Antibody mutations at a loop and strand surface of a UPF0102 protein

The most distinctive residue at this site was a phenylalanine on a loop, with antibody side chains gathered around it. It belonged to the target, the bacterial UPF0102 protein KDK51_09080, possibly represented here by a single domain.

The target sequence: MNALGKQAEQEACRYLKKQGYQILAQNWRHHFGEIDIIAQDAQELVFVEVKSLTNSQTFDPMDHITHKKINTLRKLAQSYTSNLVKDIDQRIDIILVYCDTLPWRIDHFKDAIE

The starting antibody Fv: VH: QVQLQESGPGLVAPSQSLSITCTVSGFSLDDSALNWVRQPPGKGLEWLGMILTSGSTYYNSALKSRLSISKDNSKSQVFLKMNSLHTDDTARYYCARLASFALRYWGQGTTVTVSS VL: DIVLTQSPASLSASVGETVTITCRASGNLYDPLAWYQQKQGKSPQLLVYYADSLADGVPSRFSGSGSGTQYSLKINSLQPDDFGSYYCQHFRRSPTFGGGTKLEIK

In silico complex, binder last:
Amino acid sequence: MNALGKQAEQEACRYLKKQGYQILAQNWRHHFGEIDIIAQDAQELVFVEVKSLTNSQTFDPMDHITHKKINTLRKLAQSYTSNLVKDIDQRIDIILVYCDTLPWRIDHFKDAIE
Amino acid sequence: QVQLQESGPGLVAPSQSLSITCTVSGFSLDDSALNWVRQPPGKGLEWLGMILTSGSTYYNSALKSRLSISKDNSKSQVFLKMNSLHTDDTARYYCARLASFALRYWGQGTTVTVSS
Amino acid sequence: DIVLTQSPASLSASVGETVTITCRASGNLYDPLAWYQQKQGKSPQLLVYYADSLADGVPSRFSGSGSGTQYSLKINSLQPDDFGSYYCQHFRRSPTFGGGTKLEIK
Repeated sequence: MNALGKQAEQEACRYLKKQGYQILAQNWRHHFGEIDIIAQDAQELVFVEVKSLTNSQTFDPMDHITHKKINTLRKLAQSYTSNLVKDIDQRIDIILVYCDTLPWRIDHFKDAIE
Repeated sequence: QVQLQESGPGLVAPSQSLSITCTVSGFSLDDSALNWVRQPPGKGLEWLGMILTSGSTYYNSALKSRLSISKDNSKSQVFLKMNSLHTDDTARYYCARLASFALRYWGQGTTVTVSS
Repeated sequence: DIVLTQSPASLSASVGETVTITCRASGNLYDPLAWYQQKQGKSPQLLVYYADSLADGVPSRFSGSGSGTQYSLKINSLQPDDFGSYYCQHFRRSPTFGGGTKLEIK
């Protein structure tokens, strides 16, 4: 992950904390992939894919998010949840971090991948 | 419960500007993108544009020189403005909430007639 | 921009028949394609999102399929309540709707 990508994840975490989320893990790894951020929003587990963008004039939140990537995220979320003692609601969010302006802008797509 | 309601002028003269307000409840504009869609009488759906949680806007490329979308999160309102109206802009105008990259929740729409 | 071409533009079918409506994209969508139903005088309603996931409350006789540039909506065992217009839509770059398909029940 490049320096811009690391900084975008840090900004996404700062944003989520400001929104009242509890950060549970960053860069959580499993043998078939990783999740950028795992957070808790009240009673719901939130699995976050973070994208850093340098061109805020083009709307393409799913750019470079393939069908395979979507299925991998679903599997990772289920794998993380299956290790928990209790049944908990979960969702998968996408956060776009626009790095072409100051201050950096955040677009948060809740429940983007069902 | 999620609700969206459009409010517009009804009748507008050509060359004037159109302003429509979408008032939302049951969710926060901090959490969701809002879209504008129109439908001329007897015709299909045409996406006009959206405003994201950040306030960033994206527009239908054919119409973007005439469109402006803004919002006021504290009033739970999104605004559509369209300049230089033509009779072809006669349509039912909808606002709709984006969820899972689909327009899951729609308002009832408001009809705008562009006529002298 | 990615253009969506729906076919057929209109179609008539009897109750109990199975119909398929297609949506072809001018470029690869990678699956964020939705289908909507619009009954006469009503707002559109979401049927399918992510090409093949049914929205809550949608009967299982509806199904979506496809990937890349070719997508379909299938309605098994057509009911009288299914008449109306159907639209596909993508959310890549400049979101657009297909031209629509009007389904008339004989």

Every structure was predicted, and every effect on binding was a computed judgment of the modelled interface, never a measurement. Numbering ran sequentially along each chain. Antibody residues are labelled heavy-chain or light-chain, and unlabelled ones are the target's.

That phenylalanine, Phe59, lay against heavy-chain Met50, Leu52 and Tyr58 and light-chain Pro95. Each mutant was compared with the incumbent, the best design up to that point.

We begin with serine in place of light-chain Asp31, which hydrogen-bonded to His67, and phenylalanine in place of light-chain Arg93, which salt-bridged to Asp60. This mutant came out far ahead in the prediction and became the incumbent. The serine bonded to the backbone of Ile65 and His67, while the phenylalanine lay against Thr58 and Asp60, keeping the backbone bond to Phe59. Close fit may have mattered more than the salt bridge, though neither mutation was tested alone.

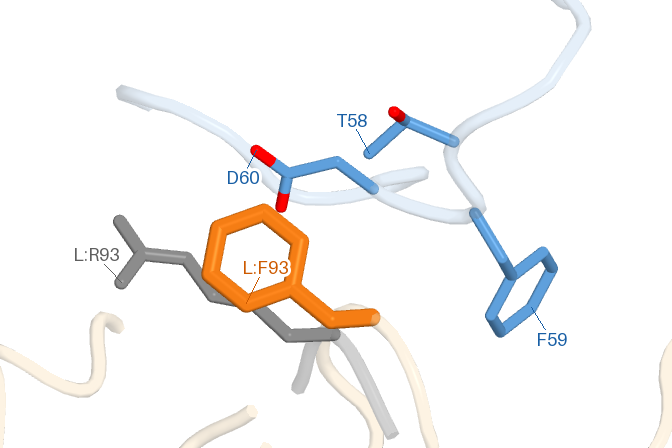
Phenylalanine in place of light-chain Arg93 near Thr58, Phe59 and Asp60, with the old side chain gray, the new one orange and the target blue. Dashes in these pictures mark polar contacts in a single prediction; the text counts only contacts that most of the models share.

Next came phenylalanine in place of heavy-chain Tyr58, which touched Phe59 and bonded to Arg105. Lysine, glycine and threonine stood in place of light-chain Tyr30, Ser31 and Phe93, which together contacted Thr58 through Asp60 and Asp63 through His67. The predicted effect was negative. Hydrogen bonds to Arg105, His64, Ile65 and His67 disappeared, a plausible cost.

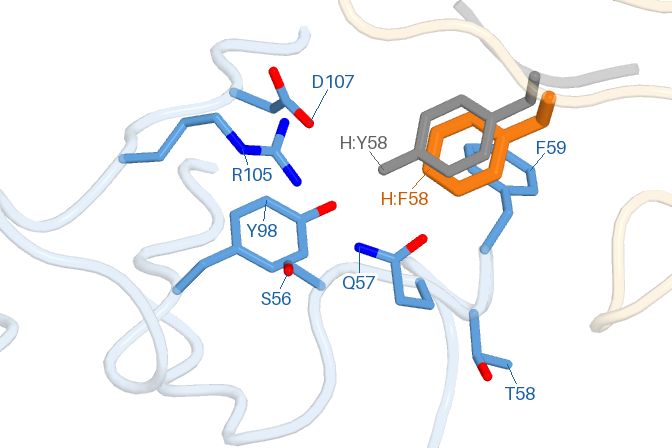
Phenylalanine in place of heavy-chain Tyr58, near Thr58, Phe59 and Arg105.

Another mutant had phenylalanine in place of heavy-chain Met50, against Phe59, and aspartate in place of light-chain Ser31, by Ile65 and His67. It scored far below the incumbent, with no reliable placement on the target. The starting design had accommodated that aspartate, so a rigid ring crowding Phe59 was one suspect.

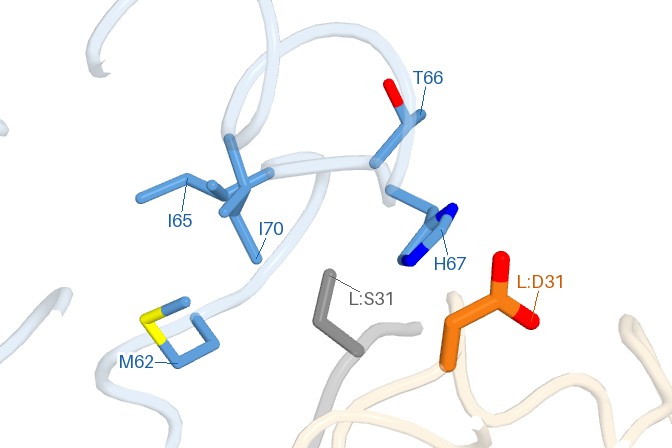
Aspartate in place of light-chain Ser31, overlaid on the earlier pose near Ile65 and His67.

Then aspartate went in place of heavy-chain Thr53, which grazed His108, heavy-chain Tyr58, by Phe59 and Arg105, and light-chain Ser53, which grazed Arg74. Tyrosine went in place of heavy-chain Asp30, which had no stable partner. The result was a much poorer predicted binder, its pose uncertain. Trading a ring for a charge beside Phe59 probably contributed.

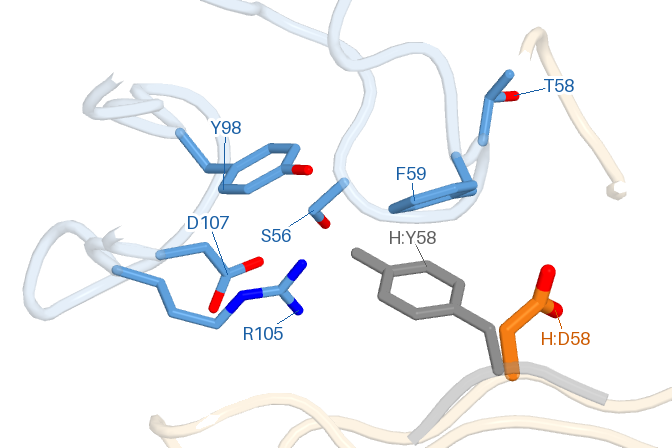
Aspartate in place of heavy-chain Tyr58, overlaid on the earlier pose near Phe59 and Arg105.

Consider arginine in place of heavy-chain Leu52, which lay against Asp107 and Phe109. With it came tryptophan in place of light-chain Tyr30, by Asp63 and His64, and of light-chain Phe91, skimming Pro61, plus proline in place of light-chain Phe93, bonded to Phe59. This was far inferior by the score, and no convincing complex emerged. Proline cannot donate a backbone hydrogen bond, and the added bulk may have clashed.

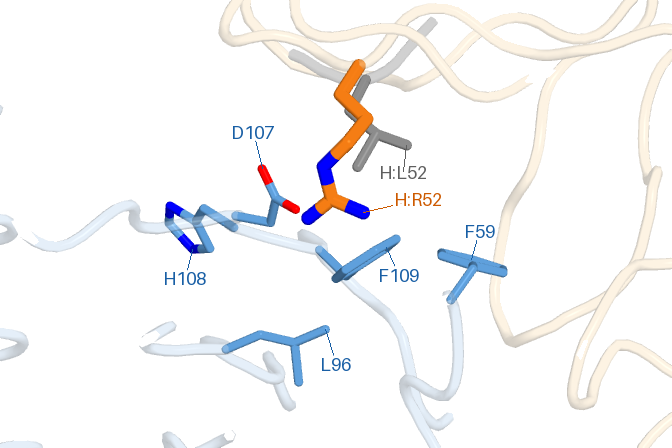
Arginine in place of heavy-chain Leu52, overlaid on the earlier pose near Phe59, Asp107 and Phe109.

Methionine in place of heavy-chain Tyr58, the partner of Phe59 and Arg105, was paired with phenylalanine in place of light-chain Tyr49, a framework residue brushing Arg74 and Glu114. The pair fell far behind in the prediction and left the pose unresolved. Both mutations removed a hydroxyl, suggesting that hydrophobic bulk alone was not enough.

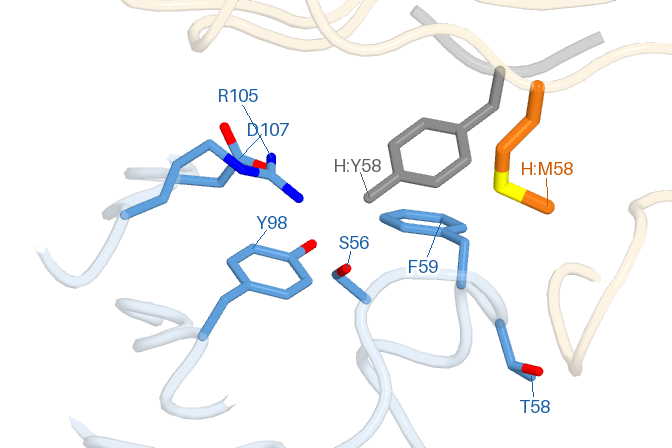
Methionine in place of heavy-chain Tyr58, near Phe59, Tyr98 and Arg105.

The following mutant put phenylalanine in place of heavy-chain Leu52 and tryptophan in place of heavy-chain Phe101, both neighbours of Phe109. It also put glutamate in place of heavy-chain Arg104, which paired with Glu114, and serine in place of light-chain Arg92, which paired with Asp60 and Asp63. The predicted effect was strongly negative, with no dependable pose. Stripping positive charge from opposite these acids was a likely cause.

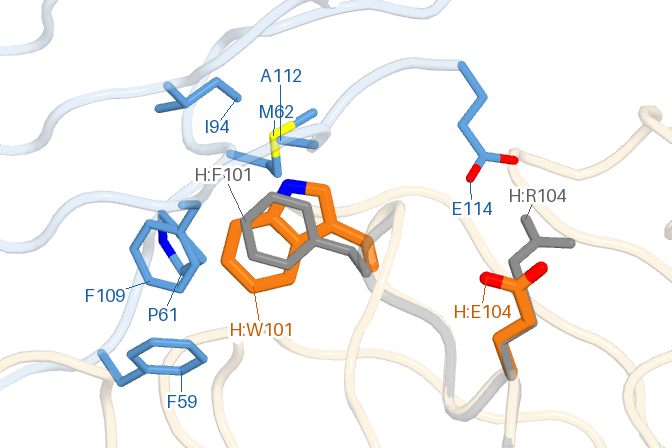
Tryptophan and glutamate in place of heavy-chain Phe101 and Arg104, overlaid on the earlier pose near Met62, Phe109 and Glu114.

Now take asparagine in place of light-chain Pro32, which rested on Met62, and glutamate in place of light-chain Ser53, at the fringe of Arg74. This scored far below the incumbent and could not be placed with confidence. An acid near Arg74 might have seemed complementary, and the contacts offered no explanation.

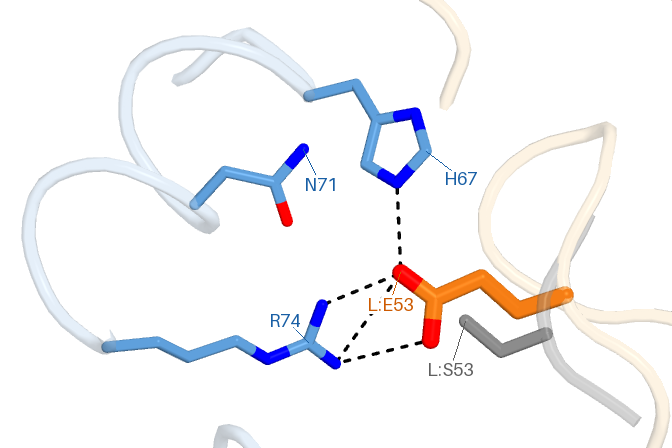
Glutamate in place of light-chain Ser53, near His67, Asn71 and Arg74.

Arginine then went in place of heavy-chain Ser56, which bonded to Arg105. Phenylalanine, aspartate and histidine went in place of light-chain Tyr30, Ser53 and Arg92, respectively near His64, Arg74 and the Asp60–Asp63 pair. The mutant was a far poorer predicted binder, without a settled pose. Repulsion from Arg105 and the loss of salt bridges were both plausible reasons.

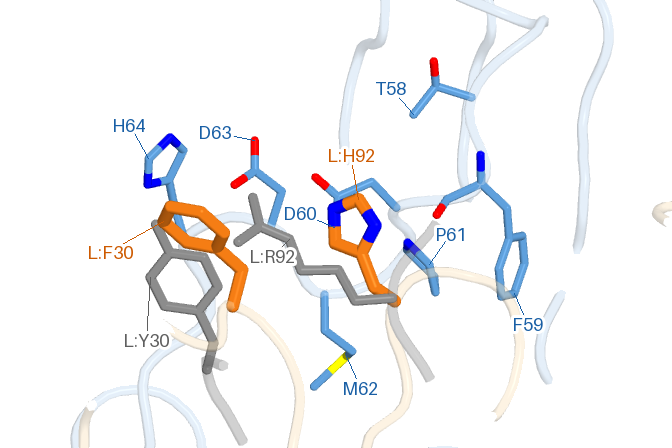
Phenylalanine and histidine in place of light-chain Tyr30 and Arg92, overlaid on the earlier pose near Asp60, Asp63 and His64.

In the third heavy-chain loop came methionine in place of heavy-chain Phe101, which touched Pro61, Met62 and Phe109, and lysine in place of heavy-chain Arg104, salt-bridged to Glu114. The pair came out behind in the prediction. Both new side chains kept those partners, so the contacts did not explain the drop.

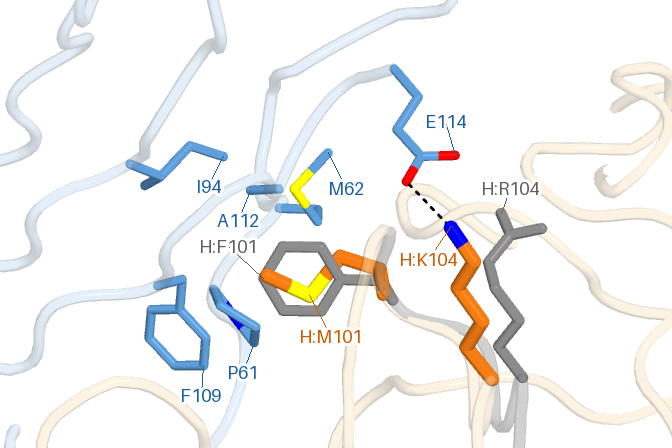
Methionine and lysine in place of heavy-chain Phe101 and Arg104, near Pro61, Met62, Phe109 and Glu114.

Tyrosine, tryptophan and aspartate were tried in place of heavy-chain Asp31, Ser56 and Ser100, the respective partners of Lys110, Arg105 and Glu114. Alanine in place of light-chain Ser53, near Arg74, accompanied them. The prediction was about level, and the incumbent stayed. The tyrosine lay against His108 and Lys110 and the tryptophan against Arg105, but the aspartate brought like charge near Glu114, and much of the packing on Phe109 vanished. Gains and losses perhaps cancelled.

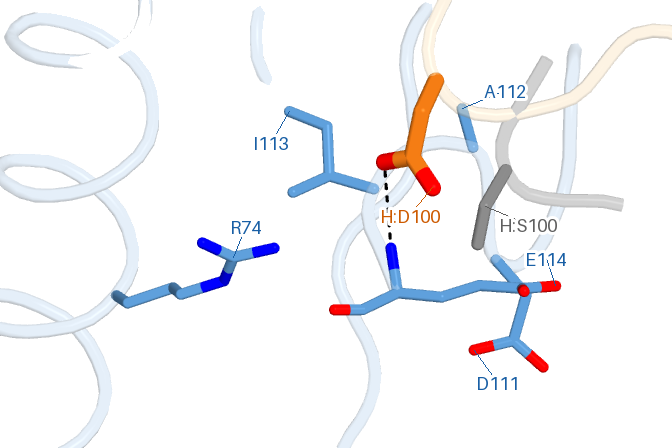
Aspartate in place of heavy-chain Ser100, near Ala112, Ile113 and Glu114.

Arginine was next placed on both sides of Phe59, in place of heavy-chain Tyr58, which also bonded to Arg105, and of light-chain Phe93, which covered Thr58 and Asp60. The mutant was far inferior by the score, its placement unclear. Losing both rings probably hurt, as may the new positive charge facing Arg105.

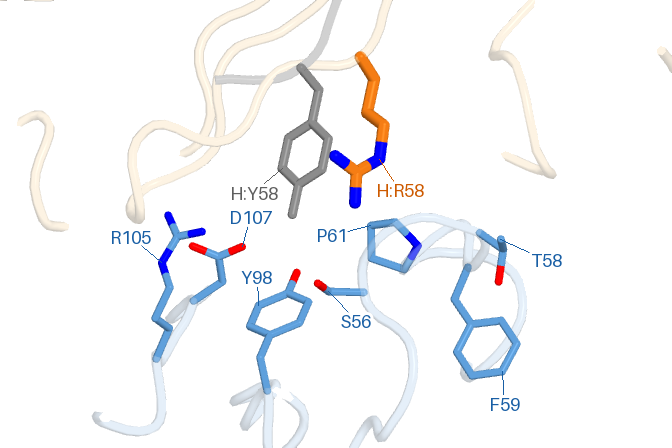
Arginine in place of heavy-chain Tyr58, near Phe59, Tyr98 and Arg105.

Then came alanine in place of heavy-chain Ser56 and Ser100, which bonded to Arg105 and Glu114, and threonine in place of heavy-chain Ala99, which lacked a steady partner. Arginine went in place of light-chain Tyr30, beside Asp63 and His64. The predicted effect was positive, and all four mutations were carried forward. The alanines still touched their neighbours, the threonine reached Asp111, and the arginine salt-bridged to Asp63. That pairing suited the acidic loop, although the credit could not be divided.

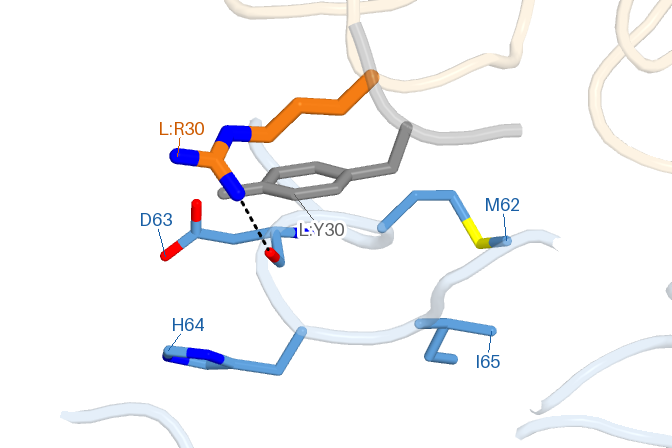
Arginine in place of light-chain Tyr30, near Asp63 and His64.

The new incumbent received isoleucine in place of heavy-chain Ser32, which grazed His108, and phenylalanine in place of heavy-chain Leu52, which touched Phe59, Asp107 and Phe109. It fell far behind in the prediction. The isoleucine found no steady partner. The phenylalanine kept the old ones, but heavy-chain Phe101 left Phe109 and light-chain Tyr50 left Met62 and Ala112, as though the extra bulk had shifted the antibody.

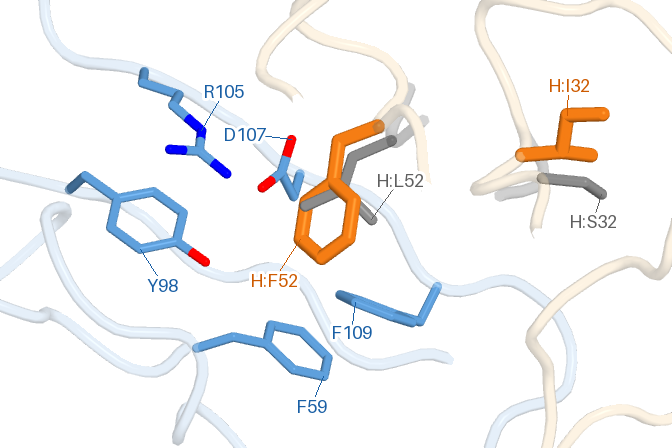
Phenylalanine and isoleucine in place of heavy-chain Leu52 and Ser32, with Phe59, Asp107 and Phe109.

One mutant carried only asparagine in place of light-chain Asp56, which had made no lasting contact. It was a better predicted binder and became the incumbent. The asparagine settled against Glu114 and bonded to it through the backbone. With nothing else changed, the credit belonged to this mutation, probably because removing a negative charge let the loop approach the glutamate.

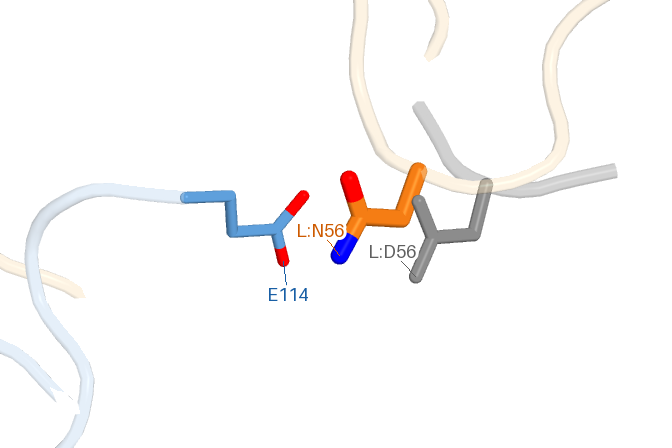
Asparagine in place of light-chain Asp56, beside Glu114.

On that background came isoleucine in place of heavy-chain Leu98, against Phe109, and methionine in place of heavy-chain Phe101, then touching Met62, Ile70, Ile94 and Ile113. Asparagine went in place of light-chain Pro32, on Met62, and methionine in place of light-chain Phe91, on Phe59. This mutant scored above the incumbent and replaced it. The isoleucine met Phe59, the heavy-chain methionine met Met62, Ala112 and Ile113, the asparagine stayed on Met62, and the light-chain methionine only skimmed Phe59 and Pro61. The core may have repacked as a unit, since the same heavy-chain methionine and light-chain asparagine had each appeared in losing mutants.

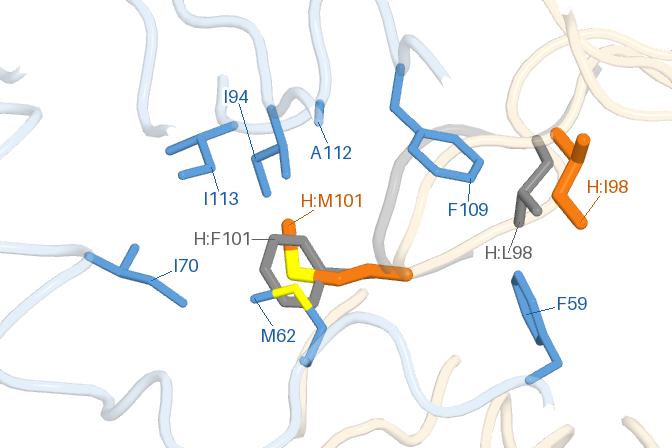
Methionine and isoleucine in place of heavy-chain Phe101 and Leu98, near Phe59, Met62, Phe109 and Ile113.

Tyrosine then went in place of heavy-chain Ala100, nestled among Pro61, Met62 and Phe109, and lysine in place of heavy-chain Arg104, paired with Glu114. Glycine went in place of light-chain Arg30, paired with Asp63, and valine in place of light-chain Ala55, brushing Glu114. The predicted effect was sharply negative, leaving no trustworthy pose. The tyrosine probably overfilled a tight space, and glycine could not keep the salt bridge.

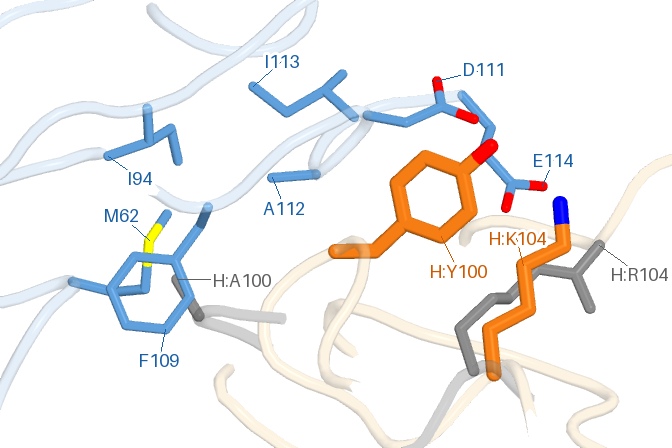
Tyrosine and lysine in place of heavy-chain Ala100 and Arg104, overlaid on the earlier pose near Met62, Phe109 and Glu114.

Isoleucine in place of heavy-chain Ser54, which touched Arg105 and bonded to Asp107, was combined with tyrosine in place of heavy-chain Ile98, against Phe59. The mutant came out far behind in the prediction, its pose undetermined. Isoleucine had no hydroxyl to offer Asp107, and the tyrosine may have crowded Phe59.

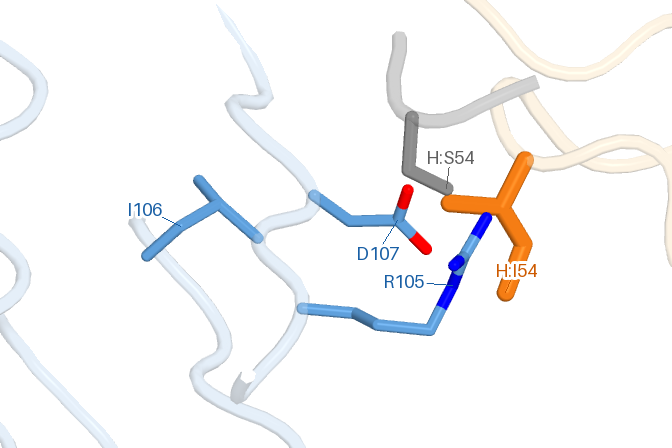
Isoleucine in place of heavy-chain Ser54, near Arg105, Ile106 and Asp107.

The best design overall was therefore the repacked mutant with heavy-chain Ile98 and Met101. It scored far above the start, with a confidently predicted interface.

Its sequence: VH: QVQLQESGPGLVAPSQSLSITCTVSGFSLDDSALNWVRQPPGKGLEWLGMILTSGATYYNSALKSRLSISKDNSKSQVFLKMNSLHTDDTARYYCARITAMALRYWGQGTTVTVSS VL: DIVLTQSPASLSASVGETVTITCRASGNLRSNLAWYQQKQGKSPQLLVYYADSLANGVPSRFSGSGSGTQYSLKINSLQPDDFGSYYCQHMRFSPTFGGGTKLEIK

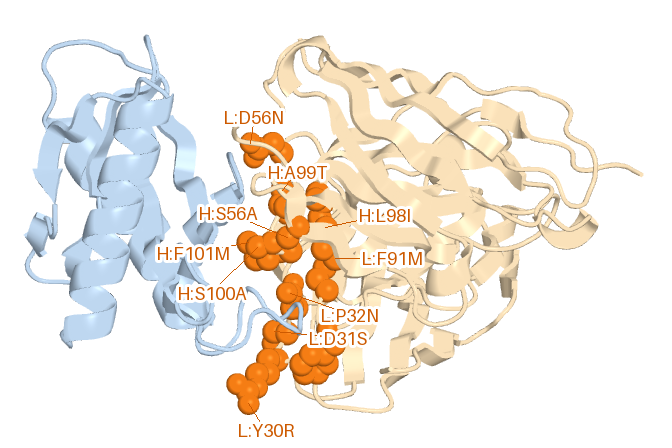
The final complex, with the target pale blue, the antibody pale orange and side chains that differ from the start as orange spheres.

So what did this target want? The predictions favored closely fitted hydrophobic side chains around Phe59, Pro61, Met62 and Phe109: heavy-chain Met50, Leu52, Ile98, Ala100 and Met101. They favored rings flanking Phe59, namely light-chain Phe93 and heavy-chain Tyr58, whose hydroxyl could also reach Arg105.

Around that core, they favored arginines facing the acids, with light-chain Arg92 at Asp60, light-chain Arg30 at Asp63 and heavy-chain Arg104 at Glu114. Neutral polar residues suited the edges, including heavy-chain Ser54 at Asp107, light-chain Tyr49 and Asn56 at Glu114, and light-chain Ser53 at Arg74.

The predictions argued against enlarging the core residues, replacing heavy-chain Tyr58, putting an acid in place of light-chain Ser53, and setting like charges near Arg105 or Glu114. Most of those lessons came from combined mutations and remained inferences; only the neutral replacement beside Glu114 had been tested alone.